Engineer: How does a small protein hold a surface that mixes greasy helical side chains with a strand whose backbone needs hydrogen-bond partners? The target is the amniote 3-ketoacyl-[acyl-carrier-protein] reductase beta subunit, and the design is an 87-residue minibinder.

Target: MEKRLGQVNFLVNAAGINRDSLLVRTKTEDMLSQLHTNLLGSMLTCRAAVRTMIQQQGGSIVNVGSIVGLKGNSGQSVYSASKAGVVGFSRALAKEVGRKKIRVNVVAPGFVYTDMTKDLKEEHLKKHIPLGRFGEAIEVAHAVVFLLESPYITGHVLVVDGGLQLTM

Starting binder: MIKAKKVKLPDGINLIKITLDDDDVDEEDFEKLRKKLREILEKAKKKGKGPSSSAKGINYPVEFVEYVVKNLEKKGLLISIVINPIN

Backbone model:
Amino acid sequence: MEKRLGQVNFLVNAAGINRDSLLVRTKTEDMLSQLHTNLLGSMLTCRAAVRTMIQQQGGSIVNVGSIVGLKGNSGQSVYSASKAGVVGFSRALAKEVGRKKIRVNVVAPGFVYTDMTKDLKEEHLKKHIPLGRFGEAIEVAHAVVFLLESPYITGHVLVVDGGLQLTM
Amino acid sequence: MIKAKKVKLPDGINLIKITLDDDDVDEEDFEKLRKKLREILEKAKKKGKGPSSSAKGINYPVEFVEYVVKNLEKKGLLISIVINPIN
Repeated sequence: MEKRLGQVNFLVNAAGINRDSLLVRTKTEDMLSQLHTNLLGSMLTCRAAVRTMIQQQGGSIVNVGSIVGLKGNSGQSVYSASKAGVVGFSRALAKEVGRKKIRVNVVAPGFVYTDMTKDLKEEHLKKHIPLGRFGEAIEVAHAVVFLLESPYITGHVLVVDGGLQLTM
Repeated sequence: MIKAKKVKLPDGINLIKITLDDDDVDEEDFEKLRKKLREILEKAKKKGKGPSSSAKGINYPVEFVEYVVKNLEKKGLLISIVINPIN
């Protein structure tokens, strides 16, 4: 008997890590860790979910990327690469599985309030955001739910960044 | 009833599967979910696995997961909080 995930209607890949450093100081170990967690991890969970979704002829996947996967950011070259890879992977997969009634989309957040951001120079970073504040995690969740339930959207990258991309 | 369980995939990927078994869920169900998620995430943090920090990304707080679960109409939600993907 095949032990599968069971029925899977929605997949949200929302985990990631960063190990920020200038490239010349970045350990290979930290490069691999970010690529493996952020990119390969997303590929593997998608592969597992898609196996079931093909059999059920339906499913919806949202991968959480980052605005830096689209724009790049100094000190985050490897992290940016891993998040850019999620975009390329997601678009290719969306083409591949669309005929099986499976949708694949990306949410690309900007700065979001977290426990980690409390240690940053938040006031300086806010000046680059047209809405003048970081986003809340729940505001990213709104975008995730929207994409999960939007039957005519696939292969899309939805930026949720308070306008940050306009000033980067 | 809402169930949250850690699932190990081939190749060492760990994720959290959330399943809604009943048509109606109440606040007690969500409180149990919140408690279970905190337990899983705190254990993963202590082992140095799962989401530990992000200067530019999203940490996946319980509030994020709860919102997604509350606002989806279909069963079979799978949220990947990658705890120990590959090391």

Analyst: The binder's second helix lies against target residues including Phe10, Ala141 and Val145, its third strand meets the target's strand, and its first two strands sit near target Leu5 and Thr45. All structures and outcomes here come from computed predictions, not measurements.

Engineer: If the binder carries Ile13 to Gly, does binding get stronger?

Analyst: No, predicted binding stays about the same, and the start remains the running best. Ile13, in the second strand, rests against target Gly41, whereas glycine only grazes target Leu44. Binder Glu73 also comes near the like-charged target Glu149. Neither change appears to cost much.

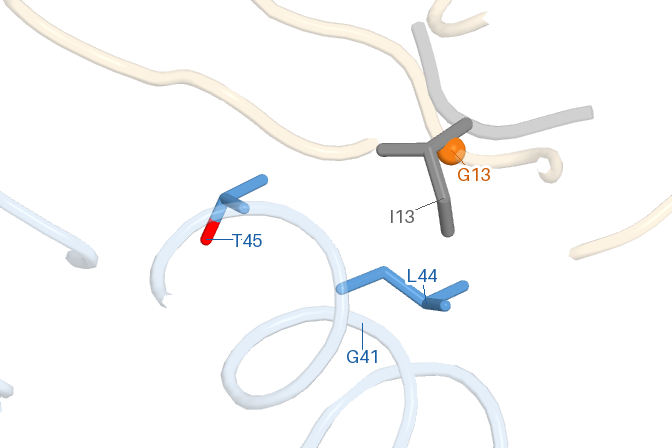
Binder Ile13 to Gly, with the old side chain gray, the new residue orange, and target Gly41, Leu44 and Thr45 blue. Only one of the repeated predictions is pictured each time, with dashes for its possible hydrogen bonds; the text follows the consensus of the predictions, so the two can differ.

Engineer: Gain, loss or no change from Asp11 to Ser with Ile58 to Val?

Analyst: A predicted loss. The binder's loop residue Asp11 leans on target Leu44, while serine just brushes target Leu40. Position 58, in the second helix, hardly reaches target Ala14 either way. Binder Leu9 and Leu15 both lose target Thr45, which may explain the decline, though neither substitution is isolated.

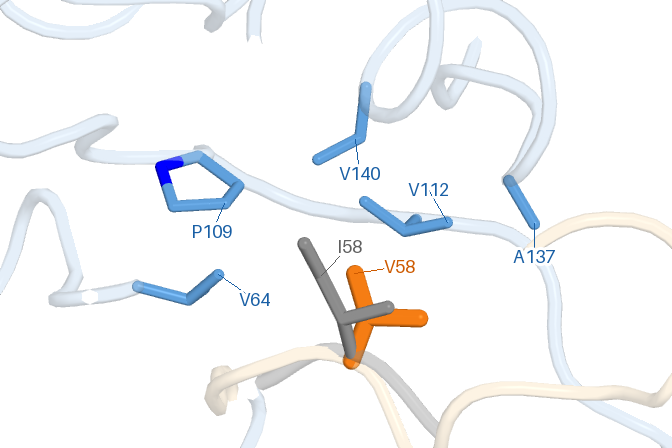
Binder Ile58 to Val, with target Val64, Pro109, Val112, Ala137 and Val140.

Engineer: Does Ile58 to Tyr with Leu72 to Lys bind more tightly or more loosely than the running best?

Analyst: Far more loosely, by prediction. The variant has no reliable pose, so its contacts are unknown. In the binder's second helix, Leu72 originally nestles against target Phe10, Leu148 and Glu149, and Ile58 skims target Ala14. A charge in that mostly oily patch could be costly, but so could tyrosine's bulk.

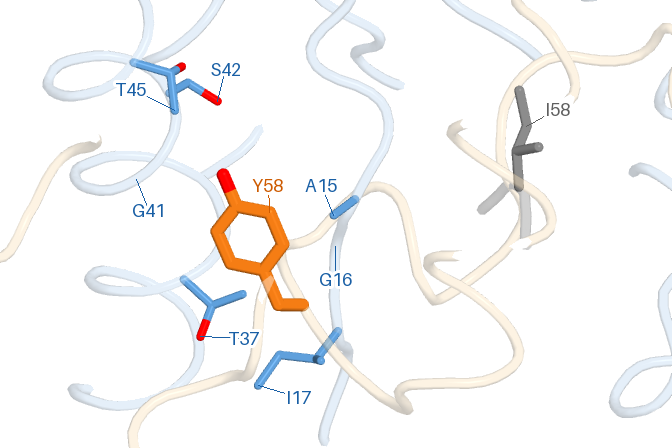
Binder Ile58 to Tyr, laid onto the earlier pose, with target residues including Ala15, Gly16, Ile17 and Thr37.

Engineer: With Asn71 to Lys and Ile79 to Lys, does binding strengthen?

Analyst: Yes, it is predicted to strengthen, and this becomes the running best. Helix position 71 touches target Val145 before and after. Loop residue Ile79 has no steady partner, but Lys79 hydrogen-bonds through its backbone to target Asn9. Binder Lys17 adds a bond to the backbone of target Gln7, and target Glu149 gains a salt bridge from binder Lys75 and packing from binder Leu77, although binder Leu9 loses target Thr45. The added polar contacts plausibly help, with credit going to the pair of substitutions.

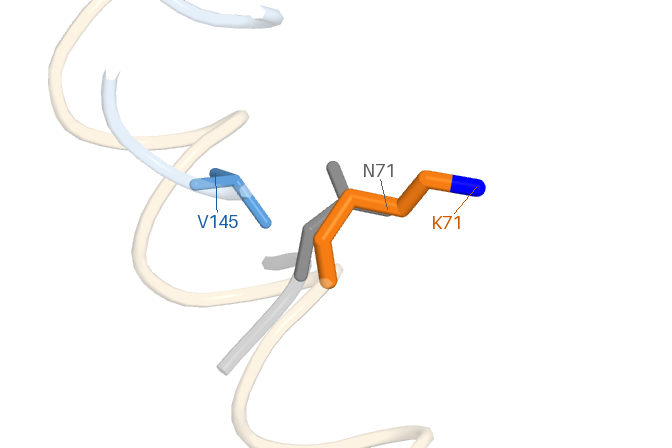
Binder Asn71 to Lys, with target Val145.

Engineer: Gain, loss or no change from Lys8 to Ala?

Analyst: No real change is predicted, so Lys8 stays. Neither residue at this first-strand position holds a steady target contact. Binder Leu9 slips off target Leu5 without evident cost.

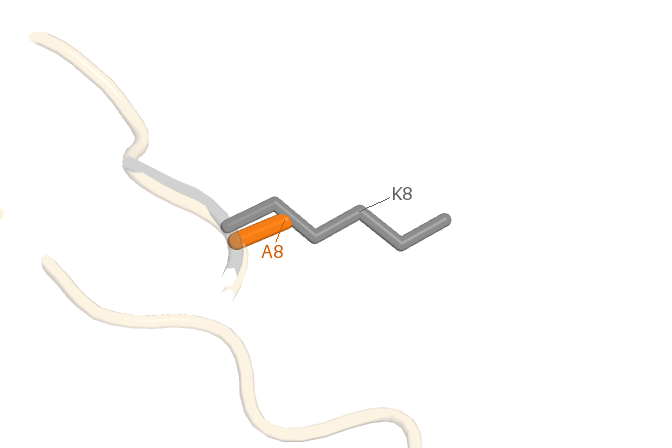
Binder Lys8 to Ala, with no target residue near enough to draw.

Engineer: Is Ile58 to Leu tighter or looser than the running best?

Analyst: Neither; it is expected to bind about as well, and Ile58 stays. Isoleucine only skirts target Val64 and Val140, and leucine has no lasting contact, so there seems little to lose.

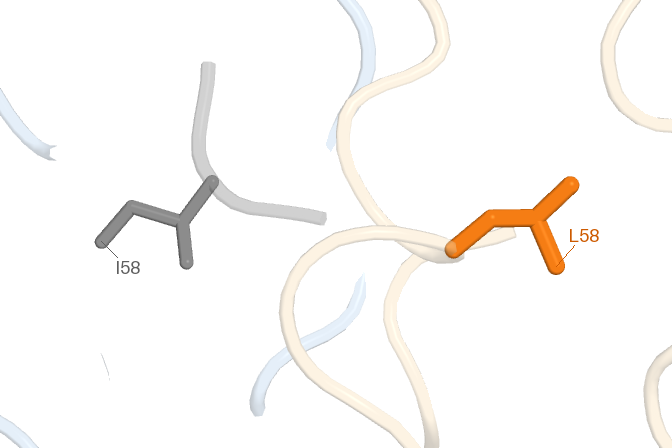
Binder Ile58 to Leu, with the old binder laid onto the new pose and no target residue near enough to draw.

Engineer: If the binder carries Lys79 to Leu and Ile83 to Tyr, does it bind more strongly?

Analyst: No, predicted binding weakens greatly. Binder position 79 trades its backbone bond to target Asn9 for packing against target Val12. That valine is the original partner of Ile83 in the binder's third strand, and Tyr83 merely grazes target Ile17. The pose shifts, and despite new contacts, including a backbone bond from binder Gly76 to target Asn9, binder Tyr67 loses its hydrogen bond to target His142 and binder Lys75 loses its salt bridge. Either substitution might be pushing the strands out of alignment.

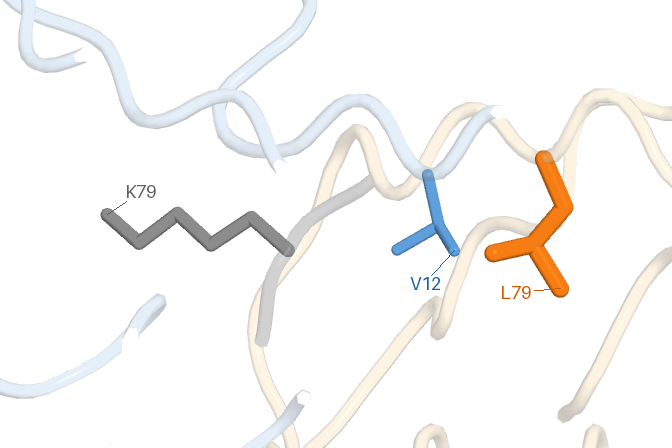
Binder Lys79 to Leu beside target Val12, with the old binder laid onto the new pose.

Engineer: Gain, loss or no change from Lys17 to Asn?

Analyst: A computed loss. From the second strand, Lys17 hydrogen-bonds to the backbone of target Leu5 and Gln7. Asparagine keeps no steady contact, probably because it is too short to reach. Binder Leu9 also leaves target Leu5, but that is harmless in the Lys8 round, which points to the missing bonds.

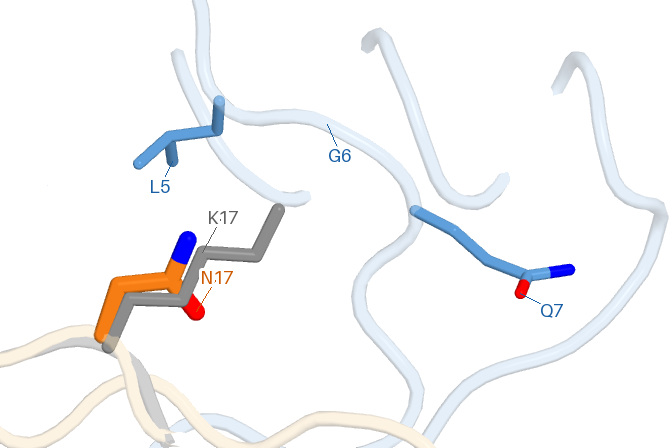
Binder Lys17 to Asn, with target Leu5, Gly6 and Gln7.

Engineer: Does Leu9 to Lys with Ala55 to Met bind more tightly or more loosely?

Analyst: Neither; modelled binding is similar, and the running best stands. First-strand Leu9 contacts target Leu5 and Ala48, while lysine only brushes target Lys3. In the second helix, Ala55 scarcely meets target Asn18 and Arg19, whereas methionine lies against both, plus target Ile17, Asp30 and Gln34. Binder Ser54 and Ile58 gain hydrogen bonds to target Arg19 and Gly16, respectively. Gains and losses may cancel, or both may be minor.

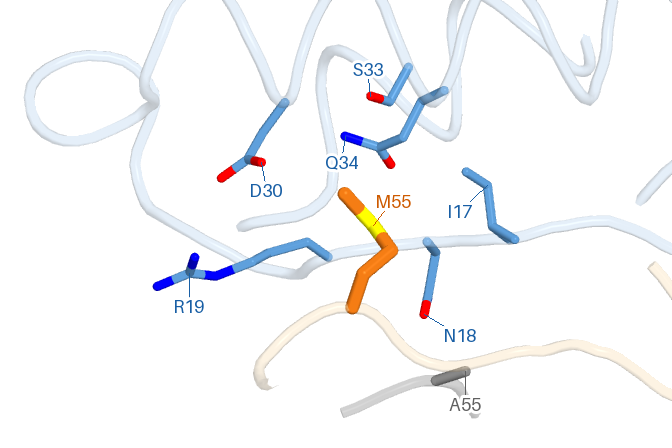
Binder Ala55 to Met, with the old binder laid onto the new pose, among target Ile17, Asn18, Arg19, Asp30, Ser33 and Gln34.

Engineer: Does Val82 to Glu make binding stronger?

Analyst: No, it is predicted to be far weaker, with no trustworthy pose. Val82, in the third strand, tucks against target Val8 and Leu11 while pairing its backbone with target Phe10 and Val12. Glutamate would likely bury a charge among hydrophobic groups, and it favors strands less than valine does.

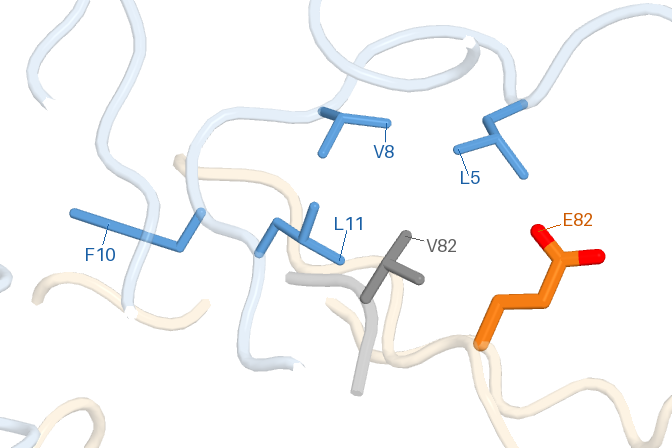
Binder Val82 to Glu, laid onto the earlier pose, with target Leu5, Val8, Phe10 and Leu11.

Engineer: Gain, loss or no change from Pro61 to Met?

Analyst: A predicted gain, and Met61 joins Lys71 and Lys79 in the running best. In the second helix, proline touches target Ala137, while methionine reaches target Ala14. Binder Tyr60 moves from that alanine to target Val112 and Thr114, and binder Glu63 takes up target Ala137. Binder Tyr67 loses its bond to target His142, and binder Leu72 loses target Leu148. A longer, helix-friendly side chain may seat this stretch well enough to outweigh those losses.

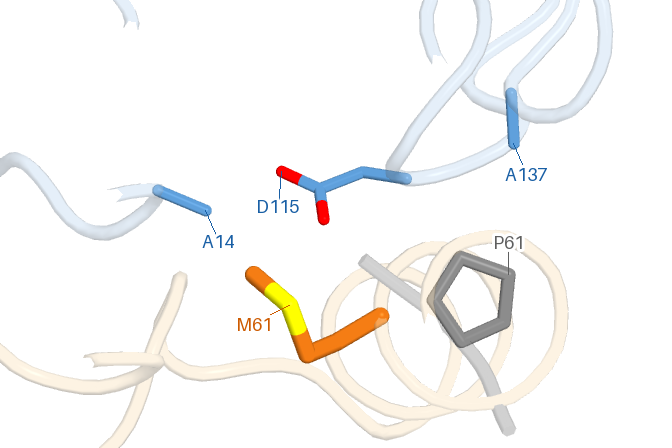
Binder Pro61 to Met, with target Ala14, Asp115 and Ala137.

Engineer: Is Leu72 to Ile tighter or looser than the running best?

Analyst: Looser, in the prediction. Both side chains meet target Phe10, and although binder Ile13 loses target Gly41, the first round tolerates that. The contacts don't explain the result; isoleucine's branching near the backbone may fit this helix less well.

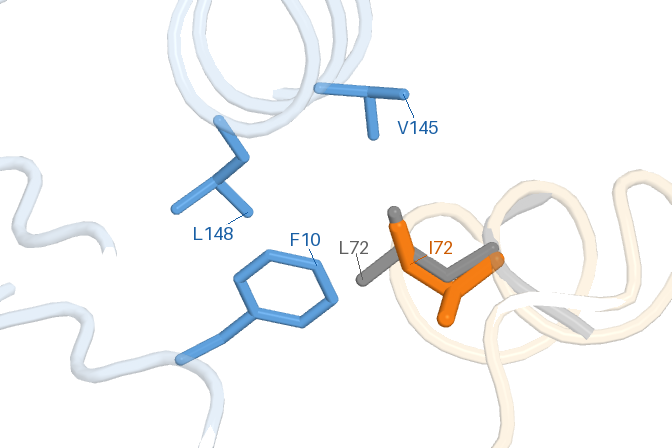
Binder Leu72 to Ile, with target Phe10, Val145 and Leu148.

Engineer: If the binder carries Lys56 to Thr, does binding strengthen?

Analyst: No, computed binding stays about level, so Lys56 remains. Either residue at this second-helix position rests against target Asp115, suggesting that the positive charge adds little here.

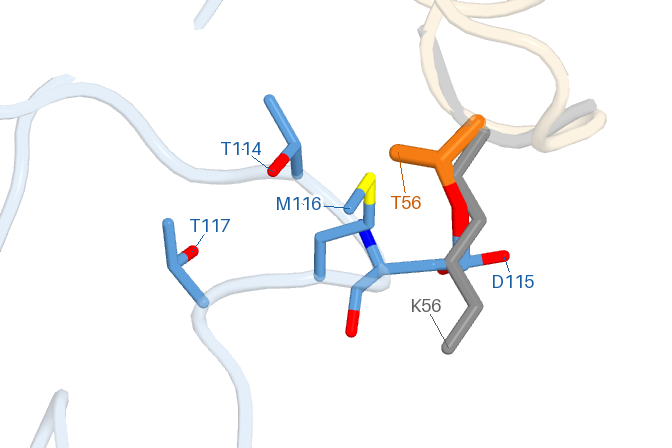
Binder Lys56 to Thr, with target Thr114, Asp115, Met116 and Thr117.

Engineer: Gain, loss or no change from Asp11 to Glu with Tyr67 to Asn?

Analyst: Essentially no predicted change, and neither is kept. The longer Glu11 retains target Leu44 and adds a salt bridge to target Arg47. In the second helix, Tyr67 covers target Ile138, Ala141, His142 and Val145, of which asparagine keeps only Ile138. Binder Lys71 picks up target His142, and binder Leu72 and Lys75 meet target Val145. These additions may compensate for the missing ring.

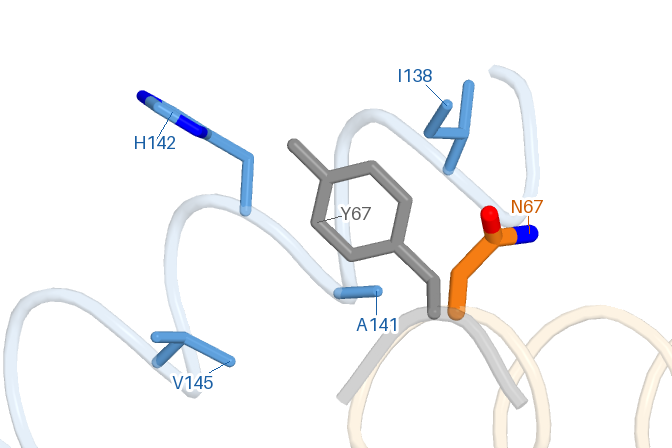
Binder Tyr67 to Asn, with target Ile138, Ala141, His142 and Val145.

Engineer: Does Leu15 to Val with Glu63 to Gln bind more tightly or more loosely?

Analyst: Neither; predicted binding is comparable, and the running best holds. Second-strand position 15 goes from packing against target Thr45 to grazing it and Leu5, while helix position 63 keeps only faint contact with target Ala137 and Ile138. Binder Ile13 loses target Gly41, but binder Leu9 and Asn84 settle against target Thr45, perhaps filling in.

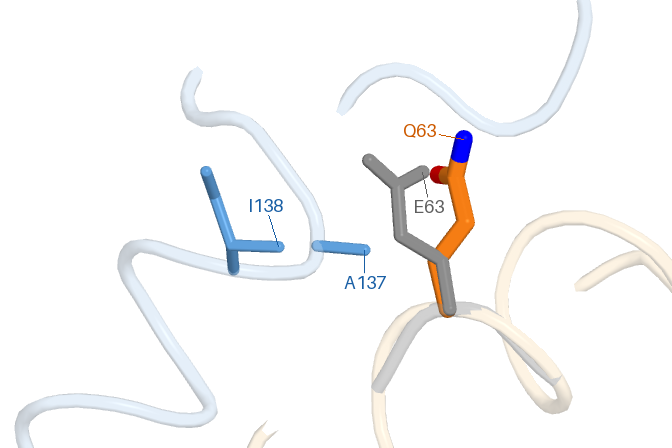
Binder Glu63 to Gln, with target Ala137 and Ile138.

Engineer: Which design ranks highest overall?

Analyst: The one with Pro61 to Met, Asn71 to Lys and Ile79 to Lys. It is predicted to bind far better than the start, with a confidently modelled interface.

Final binder: MIKAKKVKLPDGINLIKITLDDDDVDEEDFEKLRKKLREILEKAKKKGKGPSSSAKGINYMVEFVEYVVKKLEKKGLLKSIVINPIN

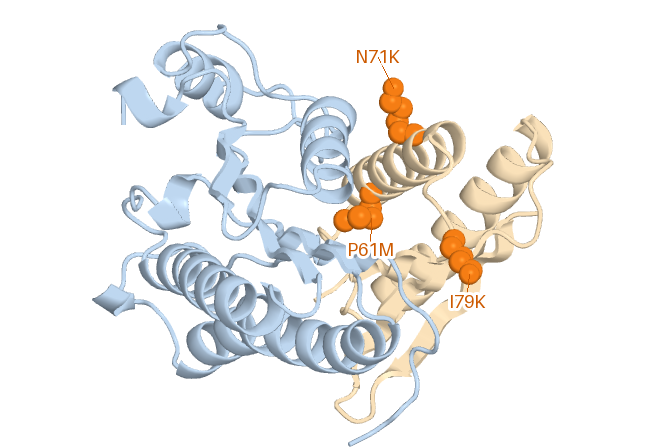
The final complex, with the target pale blue, the binder pale orange, and side chains that differ from the start as orange spheres.

Engineer: What does this target want from a binder?

Analyst: The predictions favor a paired strand beside a hydrophobic helix face. Binder Ser80, Val82 and Asn84 bond to the target backbone from Asn9 to Ala15, with a nonpolar side chain preferred at 82. On the binder's helix, they favor methionine at 61 against target Ala14 and leucine at 72 against target Phe10. Binder Phe64 and Val68 cover the patch around target Ala141, though neither is varied. A long hydrogen-bond donor suits binder position 17, and lysines at 71 and 79 are favored together.

They disfavor glutamate at binder position 82, asparagine at 17 and isoleucine at 72, along with the pairs Ser11 with Val58, Tyr58 with Lys72, and Leu79 with Tyr83. Binder positions 8, 13, 56 and 58 each tolerate the single substitution tried there, without predicted benefit.